Interviewer: The target is a CUB domain of rat cubilin: CGGILSGTQGTFAYHSPNDTYIHNVNCFWIVRTDEEKVLHVTFTFFDLESASNCPREYLQIHDGDSSADFPLGRYCGSRPPQGIHSSANALYFHLYSEYIRSGRGFTARWEAK

The starting binder is an antibody Fv: VH: QVQLQESGPGLVKPSETLSLTCTVSGFLLGFYHWHWVRQAPGKGLEWLGVIGYTGIKYYNTPFTSRLTISVDTSKNQFSLKLSSVTAADTAVYYCARFGTDLKPHWGQGTLVTVSS VL: EIVLTQSPDFQSVTPKEKVTITCRASQSVGSYLHWYQQKPDQSPKLLIKHVRPPNSGIPSRFSGSGSGTDFTLTINSLEAEDAATYYCQQERNSLVTFGQGTKLEIK

Co-folded model of the target and the binder:
């Protein structure tokens, strides 16, 4: 899971397999585009464990290409992240889960602008 | 071009709240991370905190109980409030945009004096 | 919290000399270390961004080196206009600290 994505638009996703759950999920995506463009991201599906502060299952998003860059947020539950844009040409996504149940995950669409 | 301008009272009484506003022109706040930094007379730069456009905030540890940074997107402004001030809070206060992008921008700074 | 310690605090220097300013971080900051110059009554100005080389507008006599915890700013042939206070700054994990500053004066 995870990867480095580039170009002008695309999609990426994680969907847990049917009738299973998976321990200790750590998936990382970096989305990059041309240096003078920014990225806009829309989630078409999002369903992670709902809990205050998302301690056990989350998608964390950073404004840059590394977890050391400024975080945009940590997201869980069933409401998709809203208003996700980069300030430069990269975004970093970290999916973490201690136990991800069947049917959970997300689908994201991104485009360079 | 991007410009940042600090505004607020230049004199604040001890125990009161210091309030400053940074007005940003040339960019909307929604794309960047916005900082407050201060410098006491004859001293070094001291970072106070940052607010990102999604509302994530970090404050320098000594200020976590007294500091509030906020945004007003309708006015393209972000603000600083520092409560319970003492003479040690006398400083030039800068607002700034820096971080992951390549072109930092700083305000001119505004002197705030804490005195009876 | 990551503490940055600069050395020296103050140095009186002669034009055309080589000047070295060090910055030591209490923890690794990777390449998230930057150098600023501040002249009296002015806002700080970025000199060096270690993640990427500075764009034009920075004299070639300024250079930087280091990684992890130990960093150096070098001025290879000091000019009178370089009299200023220099700060290292880190921003790893979005928490920012500045070094205490190094003041350079012309002898």
């Amino acid at each position: 899971c995870g990867g480095i994505l580039s170009g002008t638009q695309g999609t990426f996703a994680y969907h847990s397999p049917n009738d299973t759950y998976i321990h200790n999920v750590n998936c990382f995506w970096i989305v990059r585009t041309d240096e003078e463009k920014v990225l806009h991201v829309t989630f078409t599906f999002f369903d992670l464990e709902s809990a205050s502060n998302c301690p056990r299952e989350y998608l964390q998003i950073h404004d840059g290409d590394s977890s050391a860059d400024f975080p945009l947020g940590r997201y869980c539950g069933s409401r998709p992240p809203q208003g996700i844009h980069s300030s430069a040409n990269a975004l970093y996504f970290h999916l973490y889960s201690e136990y991800i149940r069947s049917g959970r995950g997300f689908t994201a669409r991104w485009e360079a602008k | 071009q991007v410009q940042l301008q600090e505004s607020g009272p230049g004199l604040v009484k001890p125990s009161e709240t210091l309030s400053l506003t940074c007005t940003v022109s040339g960019f909307l706040l929604g794309f960047y991370h916005w900082h407050w930094v201060r410098q006491a007379p004859g001293k070094g730069l001291e970072w106070l905190g940052v607010i990102g456009y999604t509302g994530i905030k970090y404050y320098n540890t000594p200020f976590t109980s007294r500091l509030t940074i906020s945004v007003d997107t309708s006015k393209n402004q972000f603000s600083l409030k520092l409560s319970s001030v003492t003479a040690a809070d006398t400083a030039v206060y800068y607002c700034a945009r820096f971080g992951t992008d390549l072109k930092p921008h700083w305000g001119q700074g505004t002197l705030v004096t804490v005195s009876s | 919290e990551i503490v940055l310690t600069q050395s020296p605090d103050f140095q009186s220097v002669t034009p055309k000399e080589k000047v070295t300013i060090t910055c030591r971080a209490s923890q690794s900051v990777g390449s998230y270390l930057h150098w600023y110059q501040q002249k009296p009554d002015q806002s700080p100005k970025l000199l060096i961004k270690h993640v990427r080389p500075p764009n034009s507008g920075i004299p070639s006599r300024f250079s930087g080196s280091g990684s992890g915890t130990d960093f150096t700013l070098t001025i290879n042939s000091l000019e009178a206009e370089d009299a200023a206070t220099y700060y290292c700054q880190q921003e790893r994990n979005s928490l920012v600290t500045f070094g205490q500053g190094t003041k350079l004066e012309i002898k």

Where do they meet?

Designer: Mostly at two target stretches, D63 to L72 and H85 to S87. Target F70 lies against VH H33, V50, I56 and Y58, and VH H33 hydrogen-bonds to target D63. Binder residues are marked VH or VL, and numbering runs sequentially along each chain. All structures and effects here are model predictions, untested by experiment.

Interviewer: VH V50 touches target F70, and VH I56 spans target F70 to L72. Would you keep or drop VH V50M with I56V?

Designer: Drop it; predicted binding suffers badly. No reliable pose emerges. The fit around target F70 may be disturbed, but neither substitution can be singled out.

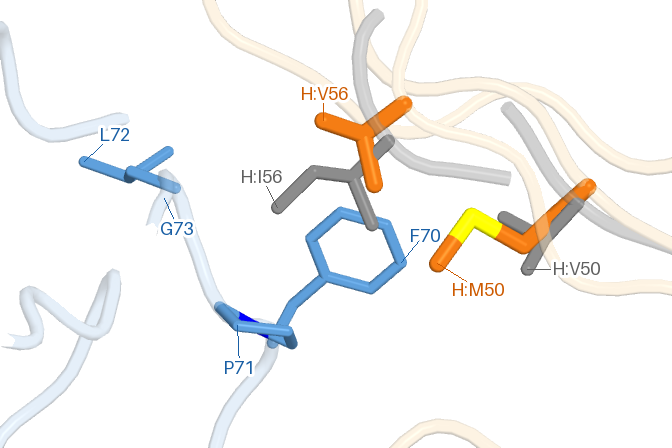
VH V50M and I56V overlaid on the earlier pose near target F70 to G73, with old side chains gray, new ones orange and target residues blue. Each close-up shows one of several predicted models, with close polar atoms joined by dashes; the discussion ignores those that don't recur across predictions.

Interviewer: VH Y58 rests against target F70 and P71. Is VH Y58D a better binder?

Designer: No, it is predicted to be poorer. Its placement is uncertain, but a small, charged aspartate probably cannot replace a ring against those nonpolar residues.

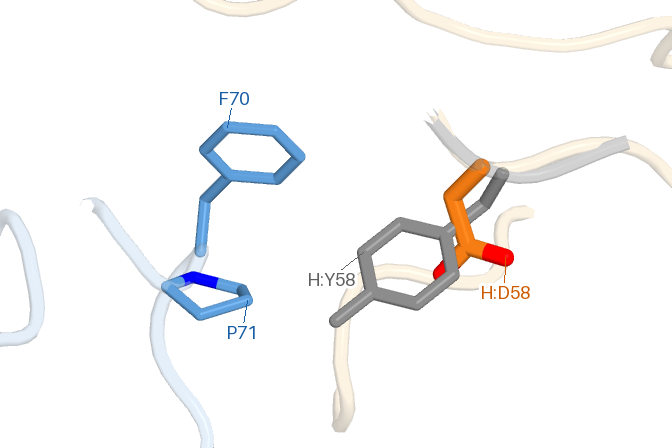
VH Y58D beside target F70 and P71.

Interviewer: VH Y53 touches target L72 and H85, hydrogen-bonding to the latter's backbone. Any penalty from VH Y53N?

Designer: None; it's a predicted bonus, and this becomes the template, the design later variants build on. Asparagine gives up target L72 but keeps both H85 interactions, while VH Y58 gains a hydrogen bond to the target P71 backbone. A smaller residue may let its neighbours settle better.

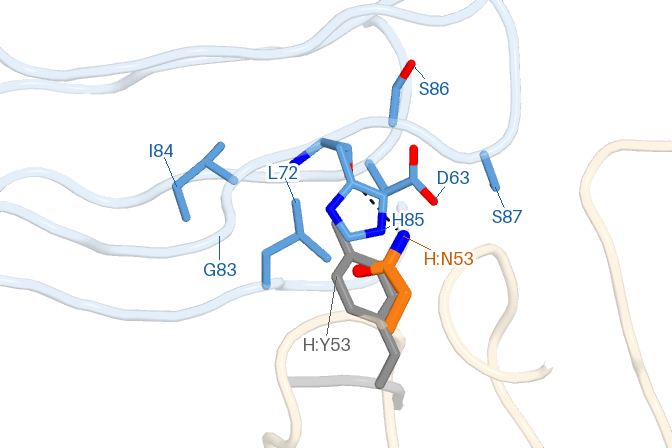
VH Y53N with target L72, H85 and S87.

Interviewer: VL Y32 contacts target A68 and D69, hydrogen-bonding to D69 in the starting design. Weaker or stronger with VL Y32R?

Designer: Much weaker, by prediction, with no dependable pose. Despite the nearby negative charge, arginine may be a poor replacement for the ring's packing.

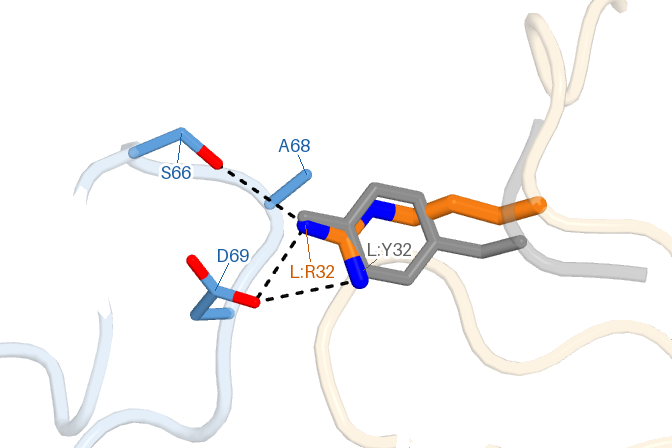
VL Y32R near target S66, A68 and D69.

Interviewer: Neither VH F98 nor G99 steadily contacts the target. Characterise the outcome of VH F98T with G99R.

Designer: Improved predicted binding, so both join the template. VH R99 hydrogen-bonds to the target S87 backbone and lies against S87 and A88, while VH T98 makes no steady contact. The arginine's reach may outweigh contacts lost elsewhere, though this variant cannot separate the two substitutions.

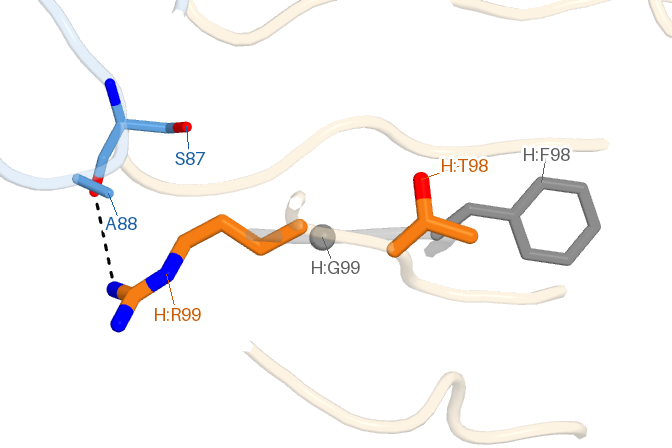
VH F98T and G99R with target S87 and A88.

Interviewer: VH Y32 now only grazes target S87. Keep or drop VH Y32A?

Designer: Keep it in the template; modelled binding improves. Alanine also just brushes target S87, but VH T100 gains a hydrogen bond to target D69. Removing an underused ring may let the loops adjust.

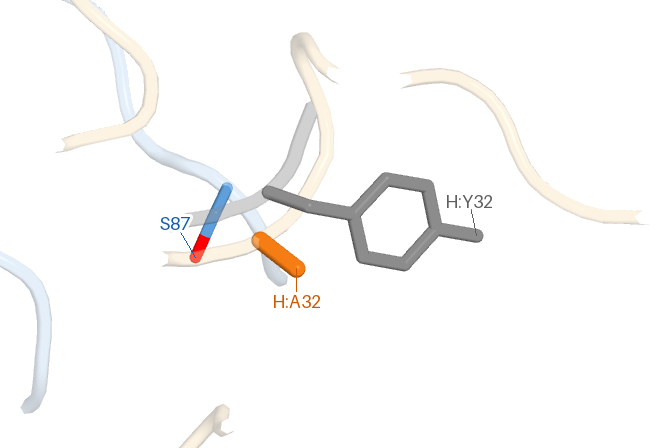
VH Y32A beside target S87.

Interviewer: VH R99 holds target S87 and A88. Does VH R99F bind better than the template?

Designer: No, it is predicted to be far poorer. Phenylalanine hardly reaches target S87, and the hydrogen bonds from VH R99 and T100 disappear. The position seems to need a long hydrogen-bond donor.

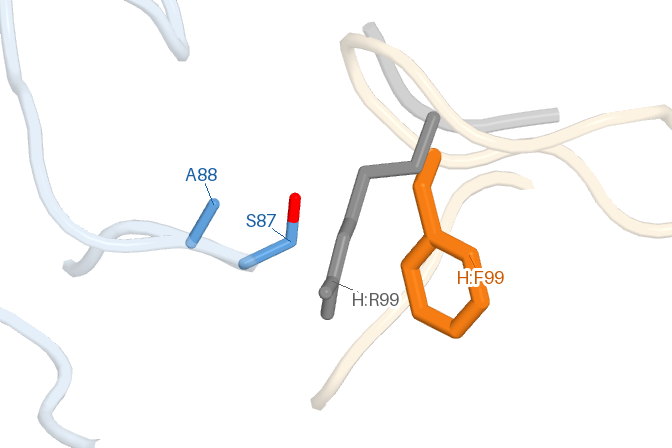
VH R99F near target S87 and A88.

Interviewer: VH F31 sits against target V38, and VH G52 skims target F70. Any penalty from VH F31Y with G52I?

Designer: Yes, a large predicted penalty. The tyrosine retains target V38 and the isoleucine meets target F70 and L72, but VH I56 loses F70 and VH T100 loses its hydrogen bond. Crowding is plausible, though either substitution could be responsible.

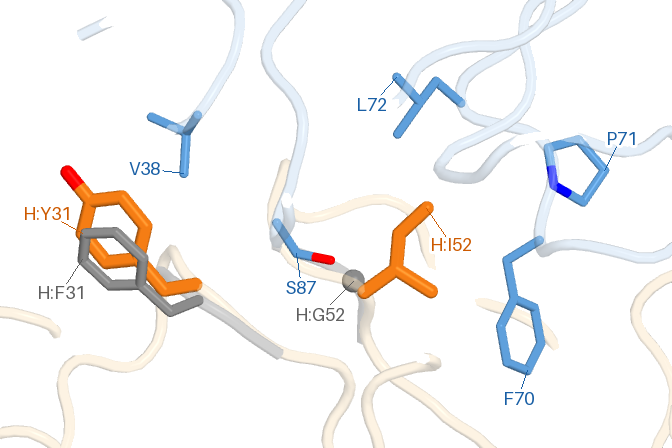
VH F31Y and G52I with target V38, F70 and L72.

Interviewer: Weaker or stronger with VH G52I alone, replacing that glycine next to target F70?

Designer: Much weaker in the model, with no trustworthy pose. This substitution is enough to do the damage, probably because there is little room for a side chain.

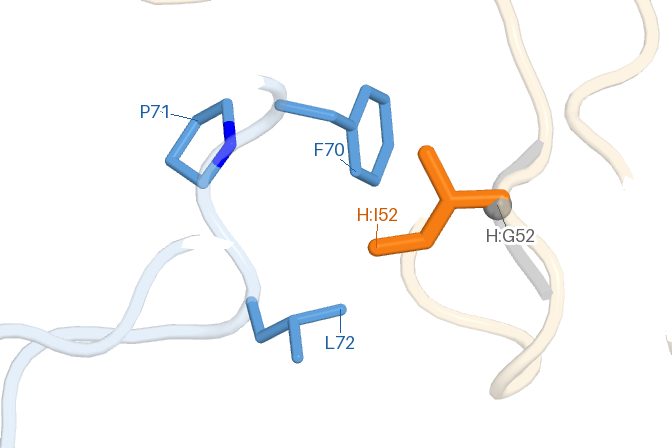
VH G52I overlaid on the earlier pose beside target F70, P71 and L72.

Interviewer: VH Y58 touches target F70 and P71 and hydrogen-bonds to the P71 backbone. Characterise VH Y58F.

Designer: Impaired predicted binding. The ring keeps both contacts, but the hydrogen bond goes with the hydroxyl, suggesting that this bond matters.

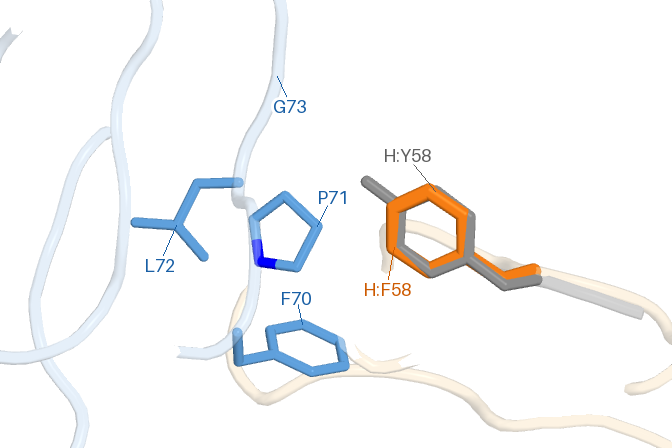
VH Y58F with target F70 and P71.

Interviewer: VL Y32 now hydrogen-bonds to target S66 and touches A68, while VH G52 grazes target F70. Keep or drop VH G52I with VL Y32R?

Designer: Drop it; computed binding suffers greatly. The arginine forms a salt bridge with target D69 and the isoleucine contacts target F70, but VH I56 again loses F70 and VH T100 its bond to D69. Each substitution also fares badly alone, and the salt bridge apparently cannot compensate.

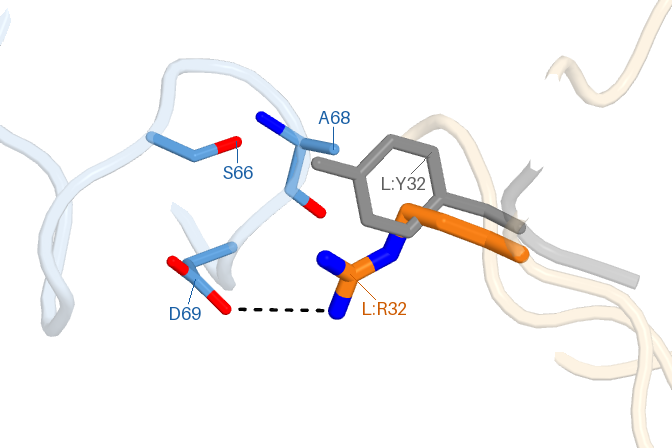
VL Y32R beside target S66, A68 and D69.

Interviewer: VH T54 leans on target H85, and VL E91 scarcely meets target A68. Is VH T54S with VL E91L a better binder?

Designer: No, far poorer by prediction. Serine only brushes target L72, G83 and H85, and leucine stays marginal at target A68. Losing threonine's methyl may loosen the packing, but the VL substitution could also contribute.

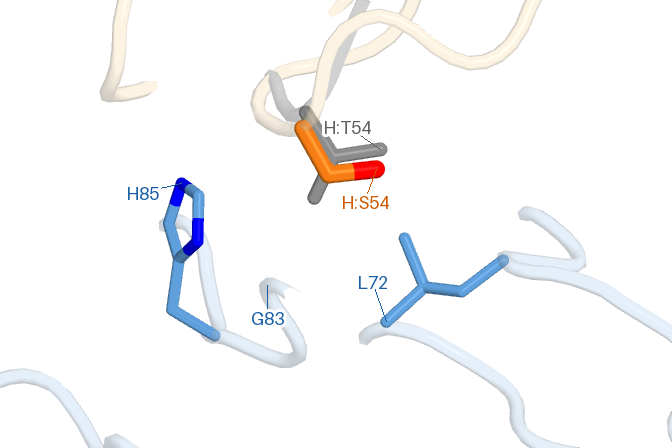
VH T54S near target L72, G83 and H85.

Interviewer: Back to VH G52 and its faint contact with target F70. Any penalty from VH G52F?

Designer: Yes, a heavy predicted one. No convincing pose emerges, and as with isoleucine, bulk probably does not fit here.

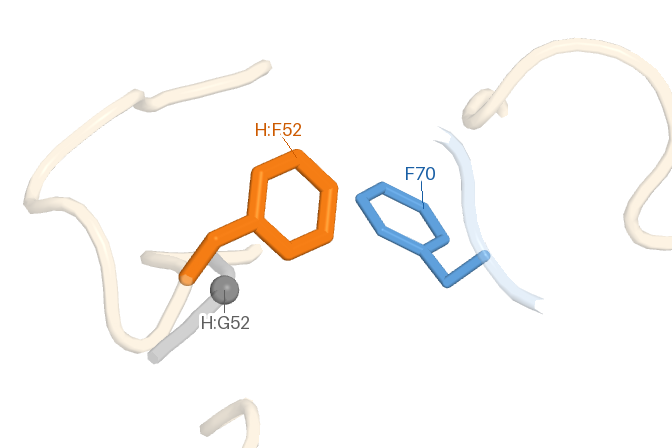
VH G52F beside target F70.

Interviewer: VH N53 hydrogen-bonds to the target H85 backbone and touches S87. Weaker or stronger with VH N53R?

Designer: Much weaker is the prediction, and its contacts are uncertain. Since asparagine also beats tyrosine, this spot seems to suit a compact polar residue.

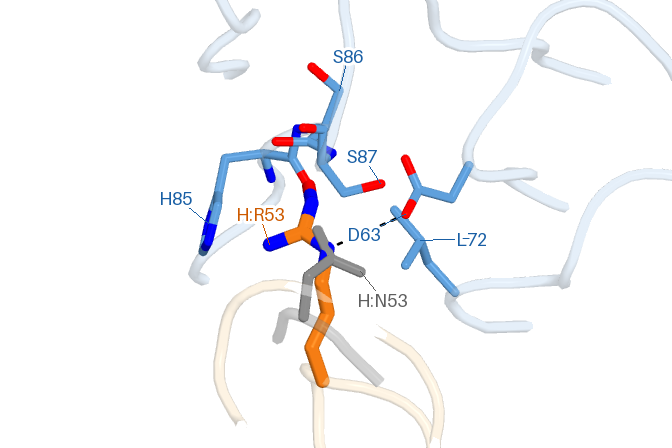
VH N53R with target D63, H85 and S87.

Interviewer: VH Y58 and R99 hydrogen-bond to the target backbone at P71 and S87, respectively. Characterise VH Y58H with R99Y.

Designer: Severely impaired predicted binding, without a reliable pose. Both anchors may be disrupted, though their shares cannot be separated.

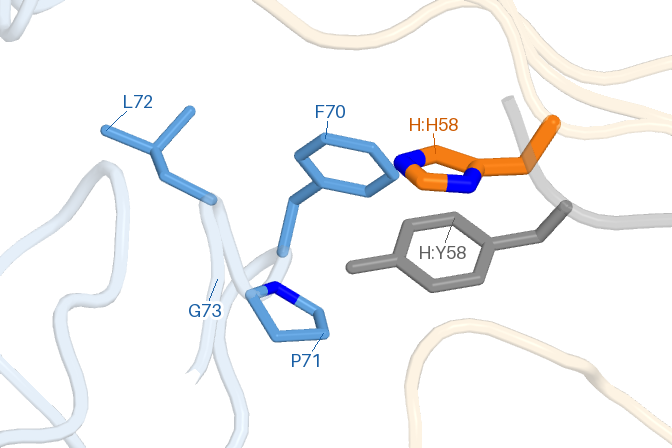
VH Y58H near target F70 and P71.

Interviewer: Which design comes out best overall?

Designer: The one carrying VH Y32A, Y53N, F98T and G99R, which has a confidently modelled interface and is predicted to bind far better than the start: VH: QVQLQESGPGLVKPSETLSLTCTVSGFLLGFAHWHWVRQAPGKGLEWLGVIGNTGIKYYNTPFTSRLTISVDTSKNQFSLKLSSVTAADTAVYYCARTRTDLKPHWGQGTLVTVSS VL: EIVLTQSPDFQSVTPKEKVTITCRASQSVGSYLHWYQQKPDQSPKLLIKHVRPPNSGIPSRFSGSGSGTDFTLTINSLEAEDAATYYCQQERNSLVTFGQGTKLEIK

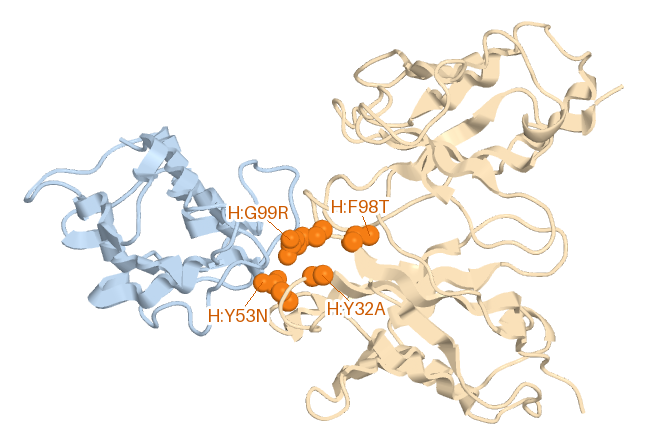
The final complex, with the target pale blue, the binder pale orange and side chains that differ from the start as orange spheres.

Interviewer: What does this target want from a binder?

Designer: The predictions favor nonpolar packing around target F70, P71 and L72, supplied by VH V50, I56 and Y58, with VH G52 apparently leaving room. They also favor side chains that hydrogen-bond to the target backbone: tyrosine at VH 58 for P71, compact asparagine at VH 53 for H85, and long arginine at VH 99 for S87.

Around those, the best model has VH H33 bonding to target D63, VH T100 to target D69 and VL Y32 to target S66, with VH T54 against target H85 and a small residue at VH 32.

The predictions argue against bulk at VH 52 or 53, losing the hydroxyl at VH 58, phenylalanine at VH 99, and arginine at VL 32, even with a salt bridge within reach.